This site on a Surface-adhesin protein E-like domain-containing protein from Betaproteobacteria poses a problem of mixed chemistry. Its strands and helices present hydrophobic side chains alongside charged ones, while a long loop offers prolines, valines, a glutamate and exposed backbone. A binder has to cover the nonpolar surface without leaving buried polar groups unpaired.

Target sequence: MKTWASLFVILVLLGVMSWYWQSWDRNPEQKGKFQVYQSSDKLELSLDLDAIANVNEGFVRFVNQERFAATKQEPGLGISYQVRRLEGRADCKTRQYAFVNTSYWSAEGKHIYTQMFQLQRFNWTFVPVEPDSIADTMLQIVCRMAPEAPRQNIE

Starting nanobody (VHH): EVQLLESGGGEVQPGGSLRLSCAASGFTFSSSDMSWYRQAPGKQREWVSTIFSSGRTYYAESVKGRFTISRDNAKNTLYLQMSSLRAEDTAVYYCAKLVTTGGLISAGEEPYWGQGTLVTVKP

Co-folded model of the target and the binder:
């Protein structure tokens, strides 16, 4: 009776450890402090937690990373890449976001190309997020991780 | 090729109503997220409303309760029903198809825009 309970606990622990090992291998820890928030066979989405910062007009700057399983082509630029990094702006009050710049990287994290100019504010296309969507998950992380504004002296 | 053609704009008195339409072609409309934007002369483009492929709708605070976005997937058509119109609603209204990668707006790719339709609310 007690031998069966001890064996069950051991099997559960071994199963949990195996699951953590597989999760560790299947959920690649991002190089350069990227946190994965969505993964599929074709595409991995992550956020650069160190890039999250308050900026002008009450927006939060963030960097979203798209890691593709297959090499992608950008014919207009004459490049091949597996990673795009997307600089964005979040409006955490209205729950909207826009991407404003793009850079292209190799699978190994080597820089290939960055768009020469960030989009002008006039050309930013803010969109809302649907509750429980992938975009909602992204924005929850961005808005939660935004640093507190530095306190001014006695303000 | 993605094509968006707005119609239904015109002049209207304050408190009046208009219905904008956007005929869509060249993509799978039923799986696309669609929005209305507007731009008054000399002002930045302003988000008005979004309808997701799920059918969920969202509105800017300035239009909530007065505007209703809808879609007819059988006709590949996006609508904006505008009521209780005010002078500040005067703008060119644009239909937009959002471009997504992995459920996010794809950066470096602009939405596909229609030509716009002018709505004028006379003082």
């Amino acid at each position: 009776m007690k031998t069966w309970a001890s064996l069950f606990v051991i099997l559960v622990l071994l199963g949990v450890m195996s699951w953590y090992w597989q999760s560790w291998d299947r959920n690649p820890e991002q190089k350069g402090k990227f946190q994965v928030y969505q993964s599929s066979d074709k595409l991995e989405l992550s956020l650069d937690l160190d890039a999250i910062a308050n900026v002008n007009e009450g927006f939060v700057r963030f960097v979203n990373q798209e890691r593709f399983a297959a090499t992608k082509q950008e014919p207009g630029l004459g490049i091949s890449y597996q990673v795009r990094r997307l600089e964005g702006r979040a409006d955490c009050k209205t729950r909207q976001y826009a991407f404003v710049n793009t850079s292209y990287w190799s699978a190994e994290g080597k820089h290939i190309y960055t768009q020469m100019f960030q989009l002008q504010r006039f050309n930013w296309t803010f969109v809302p997020v649907e509750p429980d969507s992938i975009a909602d998950t992204m924005l929850q992380i961005v808005c939660r991780m935004a640093p507190e504004a530095p306190r001014q002296n006695i303000e | 090729e993605v094509q968006l053609l707005e119609s239904g704009g015109g002049e209207v008195q304050p408190g009046g109503s208009l219905r904008l339409s956007c005929a869509a072609s060249g993509f799978t409309f039923s799986s696309s997220d669609m929005s209305w934007y507007r731009q008054a002369p000399g002002k930045q483009r302003e988000w008005v409303s979004t309808i997701f492929s799920s059918g969920r709708t969202y509105y800017a605070e300035s239009v909530k309760g007065r505007f209703t976005i809808s879609r007819d997937n059988a006709k590949n058509t996006l609508y904006l029903q505008m009521s209780s119109l005010r002078a500040e609603d005067t703008a060119v209204y644009y239909c937009a198809k959002l471009v997504t990668t992995g459920g996010l707006i794809s950066a470096g790719e602009e939405p596909y825009w229609g030509q716009g339709t002018l709505v004028t609310v006379k003082p």

All structures and binding effects described here are computed, and none has been measured. Numbering runs sequentially along each chain and follows no antibody scheme.

In the starting model, the nanobody's framework and CDR2 lie along the target loop from Thr125 to Pro131, while CDR3 reaches target Tyr97, Phe99, Ala135 and Met138. Each round mutates the reference, meaning the best design so far, and is compared with it.

## Round 1: Phe52Leu

With Phe52Leu in CDR2, computed binding goes down sharply. The phenylalanine rests against target Pro128, Val129 and Glu130, whereas the leucine variant cannot be placed reliably. Leucine is also hydrophobic, so the broad, flat shape of the phenyl ring may be what this loop needs. The starting design remains the reference.

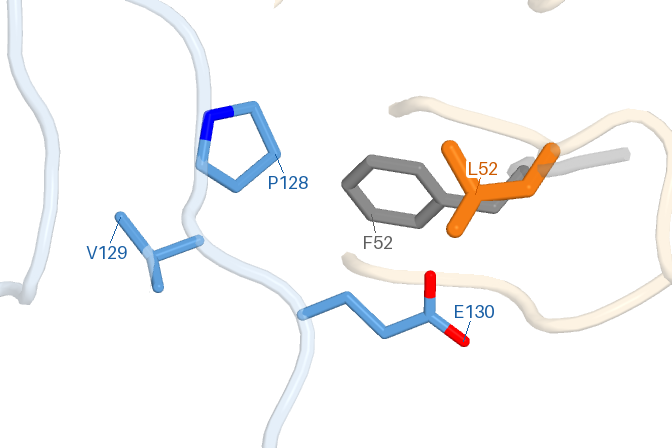
Phe52Leu beside target Pro128, Val129 and Glu130, with the old side chain gray, the new one orange and target residues blue. These views use one predicted model apiece and draw its polar contacts as dashes; the discussion ignores those that don't recur across predictions.

## Round 2: Ile105Gln and Ser106Leu

The CDR3 pair Ile105Gln and Ser106Leu outperforms the reference in silico. Gln105 gives up isoleucine's packing against target Tyr97 and Val127 but keeps the backbone hydrogen bond to Tyr97. Where Ser106 only grazes target Arg84, Leu106 lies against target Glu66.

Nearby, binder Gly102 gains main-chain hydrogen bonds with target Ile134 and Ala135, and binder Gly103 bonds to target Tyr97, although some packing is lost elsewhere. CDR3 appears to settle differently, but neither mutation can be credited alone. Both are carried forward.

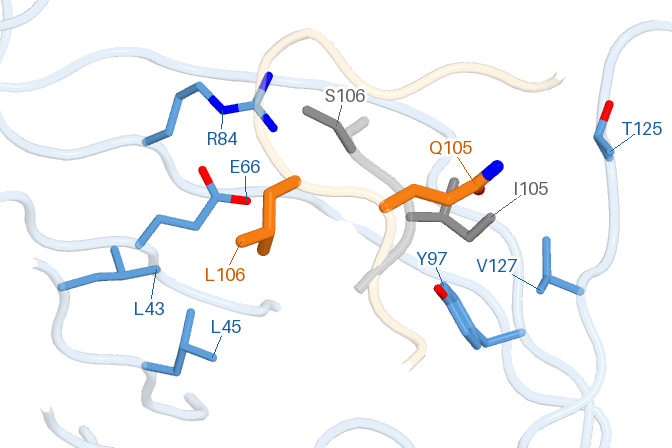
Ile105Gln and Ser106Leu with target residues including Glu66, Arg84, Tyr97 and Val127.

## Round 3: Ala107Lys

Ala107Lys in CDR3 is predicted to be harmful. Alanine fits against target Phe68 and Arg84, while lysine hardly meets Arg84, and binder Gly102 loses its bonds to the target helix. A long, positive side chain beside an arginine plausibly displaces the loop. Ala107 stays.

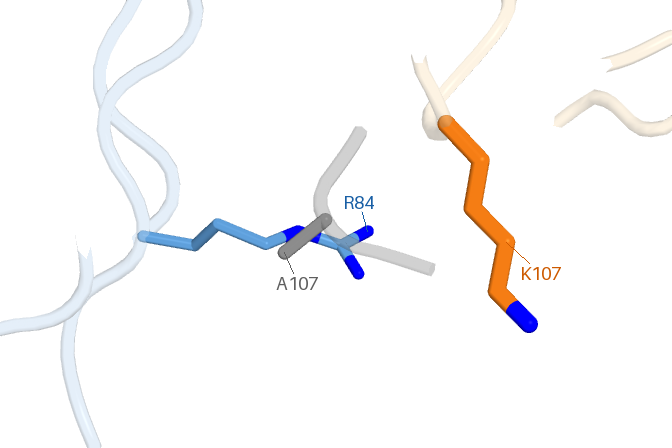
Ala107Lys near target Arg84, with the old binder laid onto the new pose.

## Round 4: Leu106Ala

The Leu106Ala variant is predicted to bind more weakly. Packing against target Glu66 dwindles to a marginal contact, and binder Gly102 and Gly103 lose the hydrogen bonds acquired in round 2. This suggests that leucine's bulk helps position the CDR3 backbone, though it leaves the value of Gln105 open. Leu106 is retained.

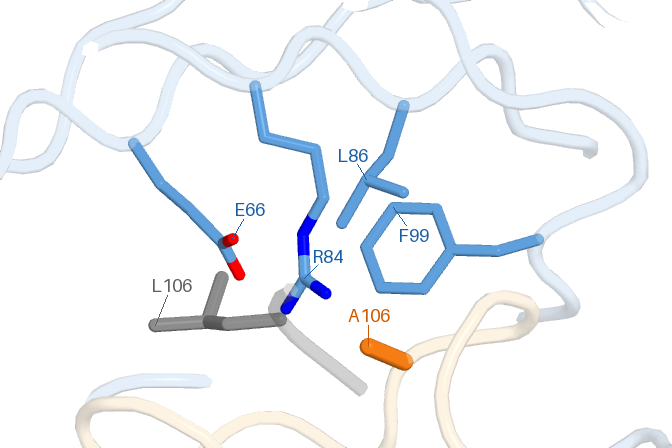
Leu106Ala with target Glu66, Arg84, Leu86 and Phe99, the old binder superimposed on the new pose.

## Round 5: Gly103Met

Gly103Met in CDR3 is far inferior by the score and is dropped. The glycine backbone bonds to target Tyr97, but with methionine no dependable binding arrangement emerges. Glycine fits tight spaces and adopts backbone angles that other residues resist, and either property could matter here.

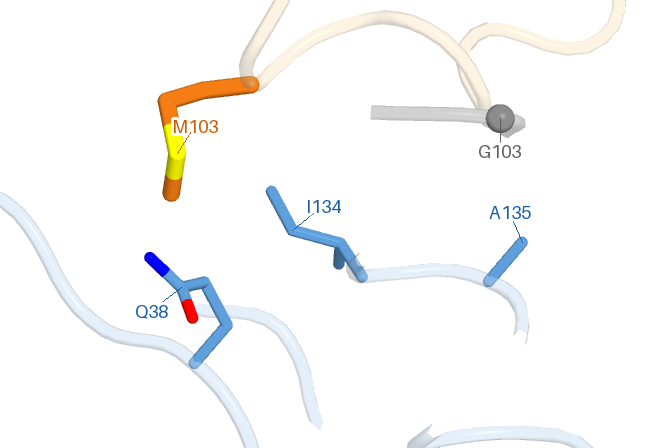
Gly103Met laid onto the earlier design's pose, near target Gln38, Ile134 and Ala135.

## Round 6: Tyr58Gly

Tyr58Gly in CDR2 makes computed binding go up. The tyrosine only brushes target Glu130 and Pro131, and glycine has no lasting contact, but binder Arg56 gains a hydrogen bond to the backbone of target Pro131. Removing an underused ring may let its neighbour approach more favorably. This variant becomes the reference.

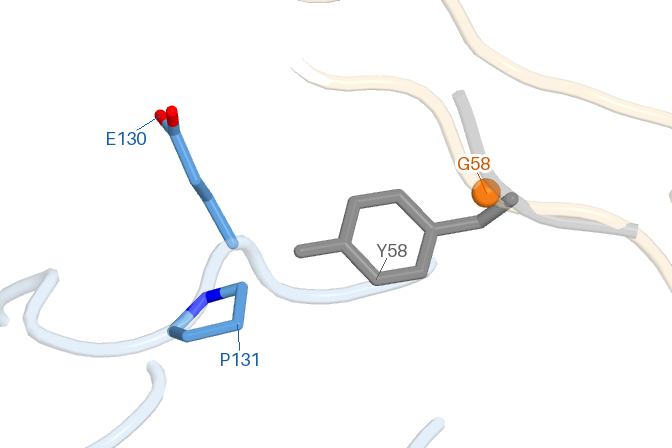
Tyr58Gly beside target Glu130 and Pro131.

## Round 7: Ser54Tyr

Ser54Tyr in CDR2 underperforms badly in silico. Serine hydrogen-bonds to target Glu130, and the tyrosine variant yields no trustworthy complex. Tyrosine also has a hydroxyl, but carries it much farther from the backbone, probably too far for the same bond, on a ring that may not fit. Ser54 stays.

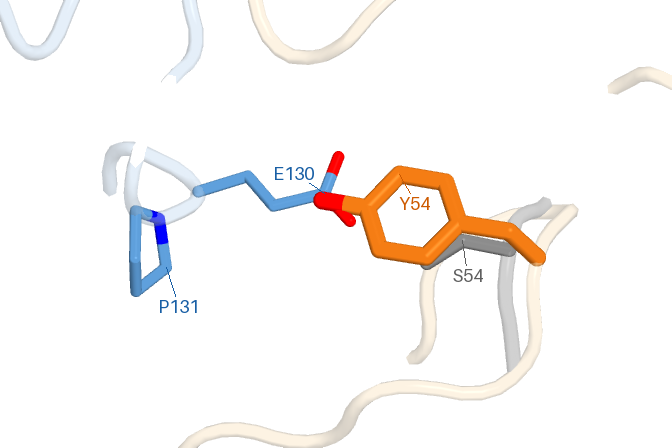
Ser54Tyr placed on the earlier design's pose, beside target Glu130 and Pro131.

## Round 8: Gly103Ile

Gly103Ile is predicted to be very harmful. In place of a complex with the glycine backbone bonded to target Tyr97, the model finds no convincing placement. Branched isoleucine fares like flexible methionine, which suggests that the difficulty lies in having a sizeable side chain at all. The reference is unchanged.

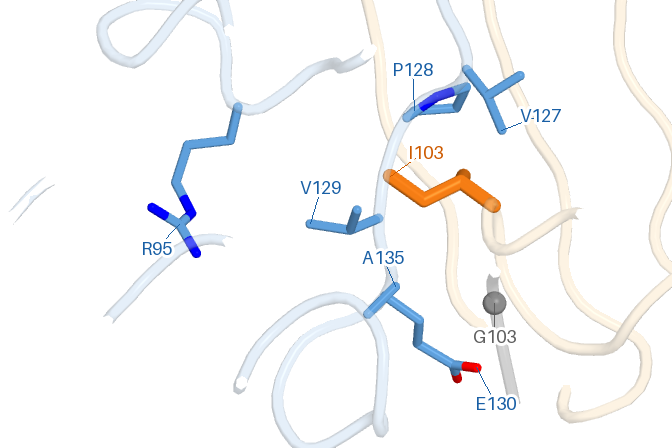
Gly103Ile overlaid on the earlier design's pose, with target Arg95, Val127 to Glu130, and Ala135.

## Round 9: Thr101Tyr

With Thr101Tyr in CDR3, the nanobody is predicted to bind more tightly. Threonine has no persistent partner in the reference, whereas tyrosine reaches target Leu43, Leu45 and Ile134. Covering this hydrophobic patch, which spans strand and helix, is the likely benefit. Binder Ala107 also gains a backbone hydrogen bond to target Glu66 and packing against Leu86. Tyr101 joins the reference.

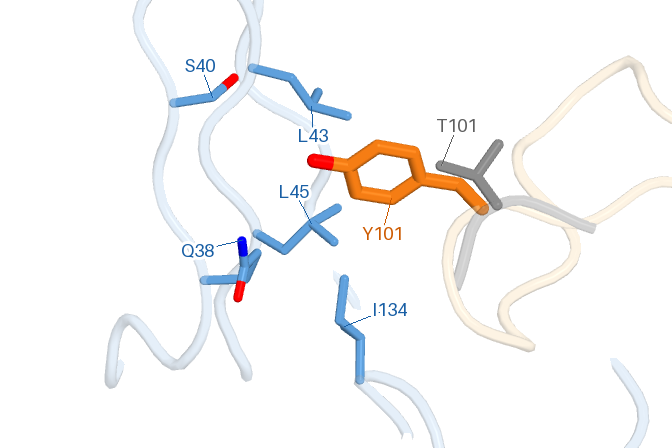
Thr101Tyr among target Gln38, Ser40, Leu43, Leu45 and Ile134.

## Round 10: Arg56Asn

Arg56Asn in CDR2 is predicted to be harmless, leaving computed binding about level. Arginine's packing against target Pro131 gives way to a hydrogen bond from asparagine to target Glu130, and binder Leu104 shifts from target Tyr37 to Leu45. These exchanges seem to cancel, and the reference keeps Arg56.

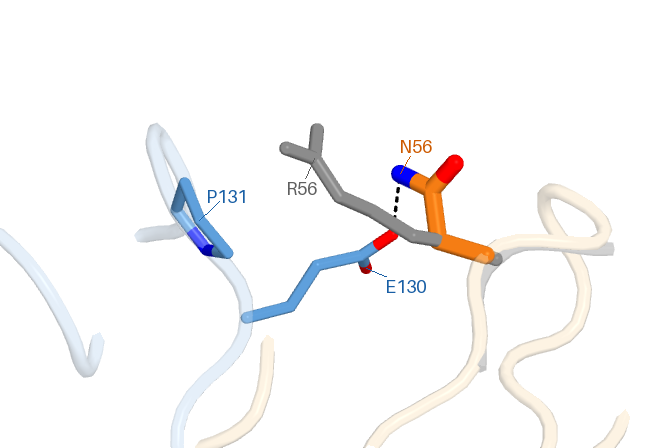
Arg56Asn next to target Glu130 and Pro131.

## Round 11: Leu98Tyr and Gly108Pro

Together, Leu98Tyr and Gly108Pro in CDR3 are inferior by the score. Tyr98 sits against target Val127, which leucine only skims, and Pro108 loses glycine's faint contact with target Arg84. Binder Ala107 loses both its bond to target Glu66 and its packing against Arg84. A rigid proline may distort the adjacent backbone, but the mutations are not tested separately. Neither is kept.

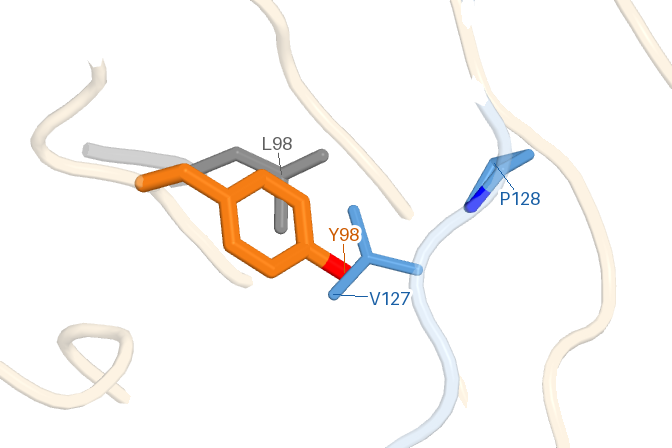
Leu98Tyr beside target Val127 and Pro128.

## Round 12: Phe52Met

Phe52Met sends computed binding steeply down. The reference phenylalanine lies against target Glu130, while methionine contacts Val127 and Pro128 instead. In the framework, binder Tyr37 loses its hold on target Thr125 and Phe126, and binder Gln44 its bond to target Arg121. Such distant losses suggest that the ring helps orient the whole nanobody. Phe52 remains.

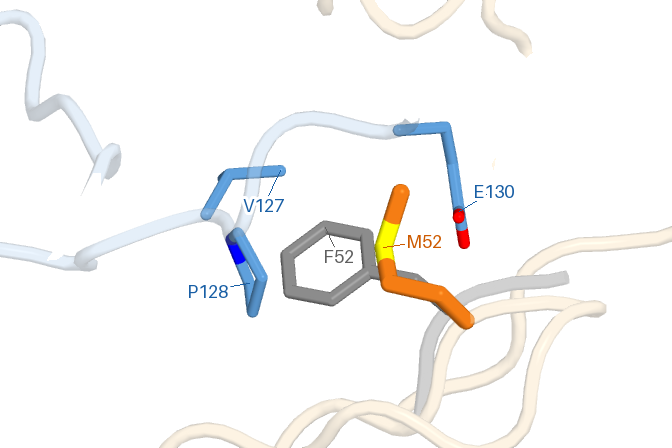
Phe52Met with target Val127, Pro128 and Glu130, the old binder laid onto the new pose.

## Round 13: Thr50Asn

Thr50Asn in CDR2 underperforms in silico and is set aside. Both residues touch target Pro128, and the small contact shifts in CDR3 do not clearly explain the result. Threonine's compact, branched shape may suit the proline ring better than an amide does.

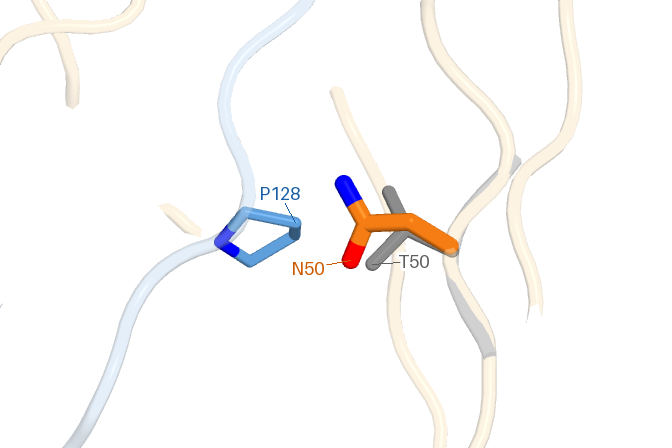
Thr50Asn against target Pro128.

## Round 14: Thr50Met and Gly102Trp

The variant combining Thr50Met and Gly102Trp is predicted to bind far more weakly. Met50 still meets target Pro128. Trp102 trades glycine's main-chain bonds with target Ile134 and Ala135 for packing against Gln38, Ser40, Leu43, Leu45 and Ile134. Meanwhile, binder Tyr101 loses target Leu45 and Ile134, and binder Leu106 loses target Glu66. Tryptophan seems to compete for an occupied patch, although this round alone cannot divide the blame. Both mutations are discarded.

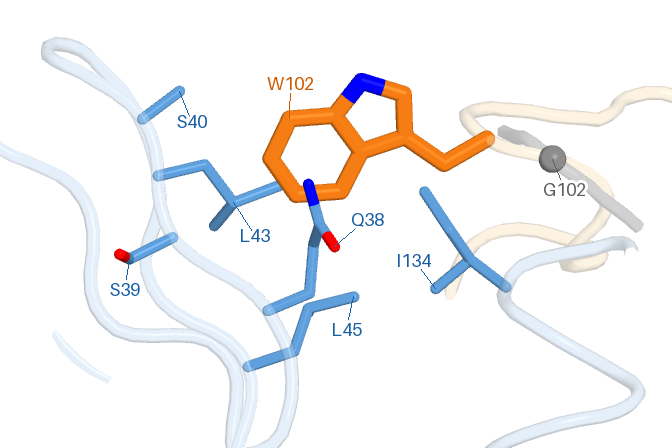
Gly102Trp among target Gln38, Ser39, Ser40, Leu43, Leu45 and Ile134.

## Round 15: Phe52His

By the score, Phe52His is greatly inferior. Histidine preserves the packing against target Glu130 and adds a hydrogen bond to it, but binder Ser54 loses its own bond to that glutamate, and binder Arg56 leaves target Pro131. Taken with leucine and methionine, this suggests that the position needs a ring that is also nonpolar. The reference keeps phenylalanine.

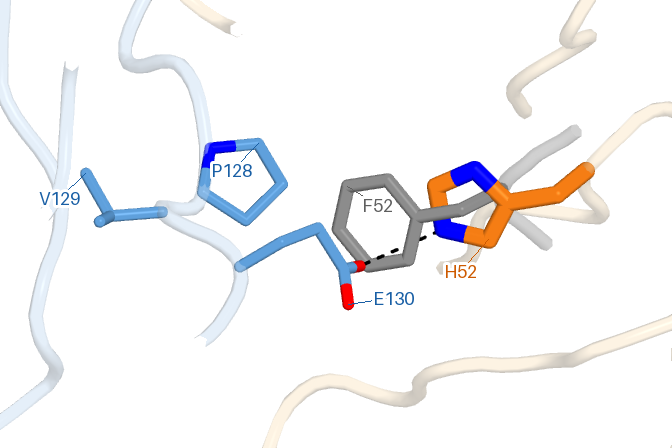
Phe52His beside target Pro128, Val129 and Glu130.

## Round 16: Gly103Tyr

Computed binding goes far down with Gly103Tyr. The backbone bond to target Tyr97 is replaced by a glancing contact with Ile134. Binder Tyr101 loses target Leu43 and Leu45, and binder Gly102 its bond to Ile134. New contacts elsewhere, including a salt bridge from binder Arg56 to target Asp132, do not compensate. Bulk here apparently unseats this stretch of CDR3, and Gly103 stays.

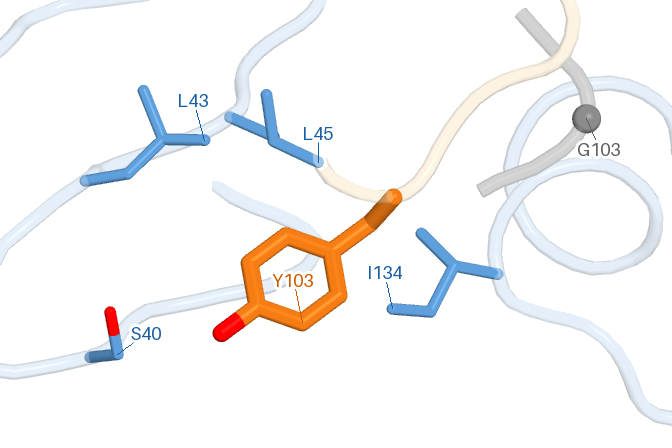
Gly103Tyr with target Ser40, Leu43, Leu45 and Ile134, the old binder superimposed on the new pose.

## Round 17: Ser54His and Ala107Glu

Ser54His with Ala107Glu is predicted to be severely harmful. His54 scarcely reaches target Glu130, forfeiting serine's hydrogen bond. Glu107 keeps alanine's contacts with target Arg84 and Leu86 and adds Thr102, but loses the backbone bond to Glu66. Either lost bond could contribute, as could repulsion between binder Glu107 and target Glu66. Neither mutation is adopted.

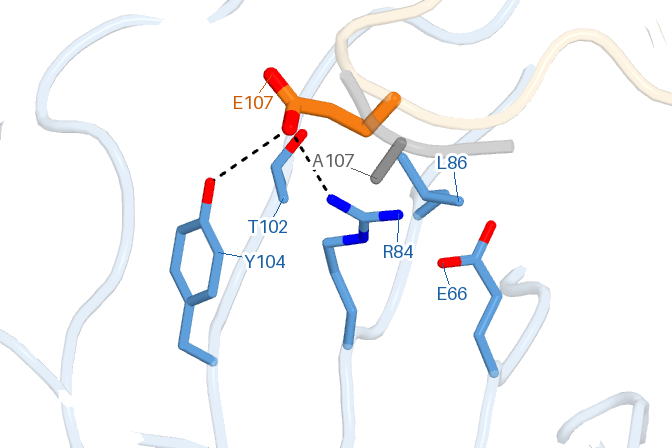
Ala107Glu among target Glu66, Arg84, Leu86, Thr102 and Tyr104.

## Round 18: Thr50Met

On its own, Thr50Met underperforms the reference in silico and is not kept. Methionine contacts target Pro128 as threonine does, so the contacts offer no explanation. The loss is smaller than in round 14, implying that Gly102Trp adds harm of its own there.

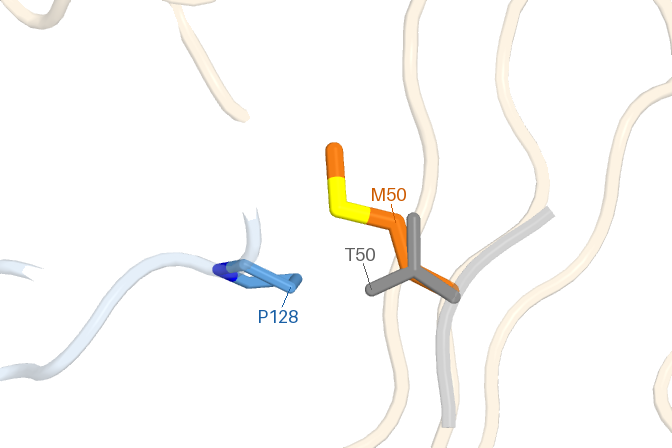
Thr50Met against target Pro128.

## What the predictions favor

The best design is the round 9 variant, which carries Tyr58Gly, Thr101Tyr, Ile105Gln and Ser106Leu. It is predicted to bind far more tightly than the starting nanobody, and its interface is modelled with confidence.

Final sequence: EVQLLESGGGEVQPGGSLRLSCAASGFTFSSSDMSWYRQAPGKQREWVSTIFSSGRTGYAESVKGRFTISRDNAKNTLYLQMSSLRAEDTAVYYCAKLVTYGGLQLAGEEPYWGQGTLVTVKP

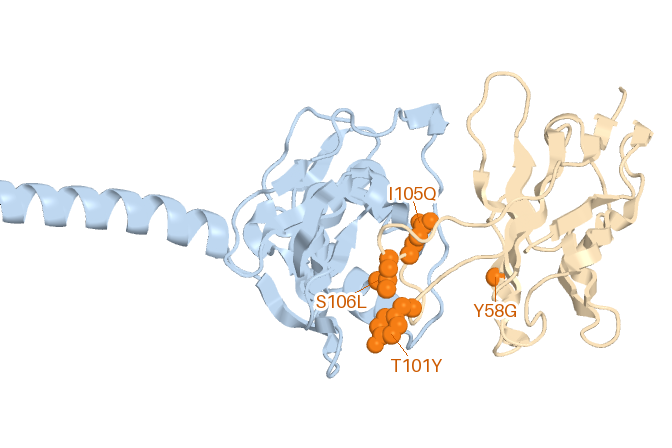
The whole final complex, with the target pale blue, the binder pale orange and side chains that differ from the start as orange spheres.

In CDR3, the predictions favor a backbone held close to the target, with hydrophobic side chains alongside. Binder Gly102 bonds to target Ile134 and Ala135, binder Gly103 and Gln105 to target Tyr97, and binder Ala107 to target Glu66 and Arg84. This argues for glycine at 103, probably glycine at 102, and a small, uncharged residue at 107. Tyrosine at 101 covers target Leu43, Leu45 and Ile134, and leucine at 106 appears to brace the loop. Binder Leu104, never varied, contacts target Tyr37, Phe99, Ala135 and Met138.

Along the target's Pro128 to Pro131 stretch, the models prefer a binder with compact threonine at 50, phenylalanine's nonpolar ring at 52 and a short hydrogen-bond donor, serine, at 54. Position 56 accepts arginine or asparagine, and 58 does better as glycine than as tyrosine. Framework Tyr37, Gln44, Trp47 and Trp113 complete the interface, though their preferences are untested.

The predictions weigh most heavily against replacing binder Phe52 or adding bulk at Gly103 or Ser54. They also discourage new contacts that come at the cost of CDR3's backbone hydrogen bonds or that push Tyr101 off its patch.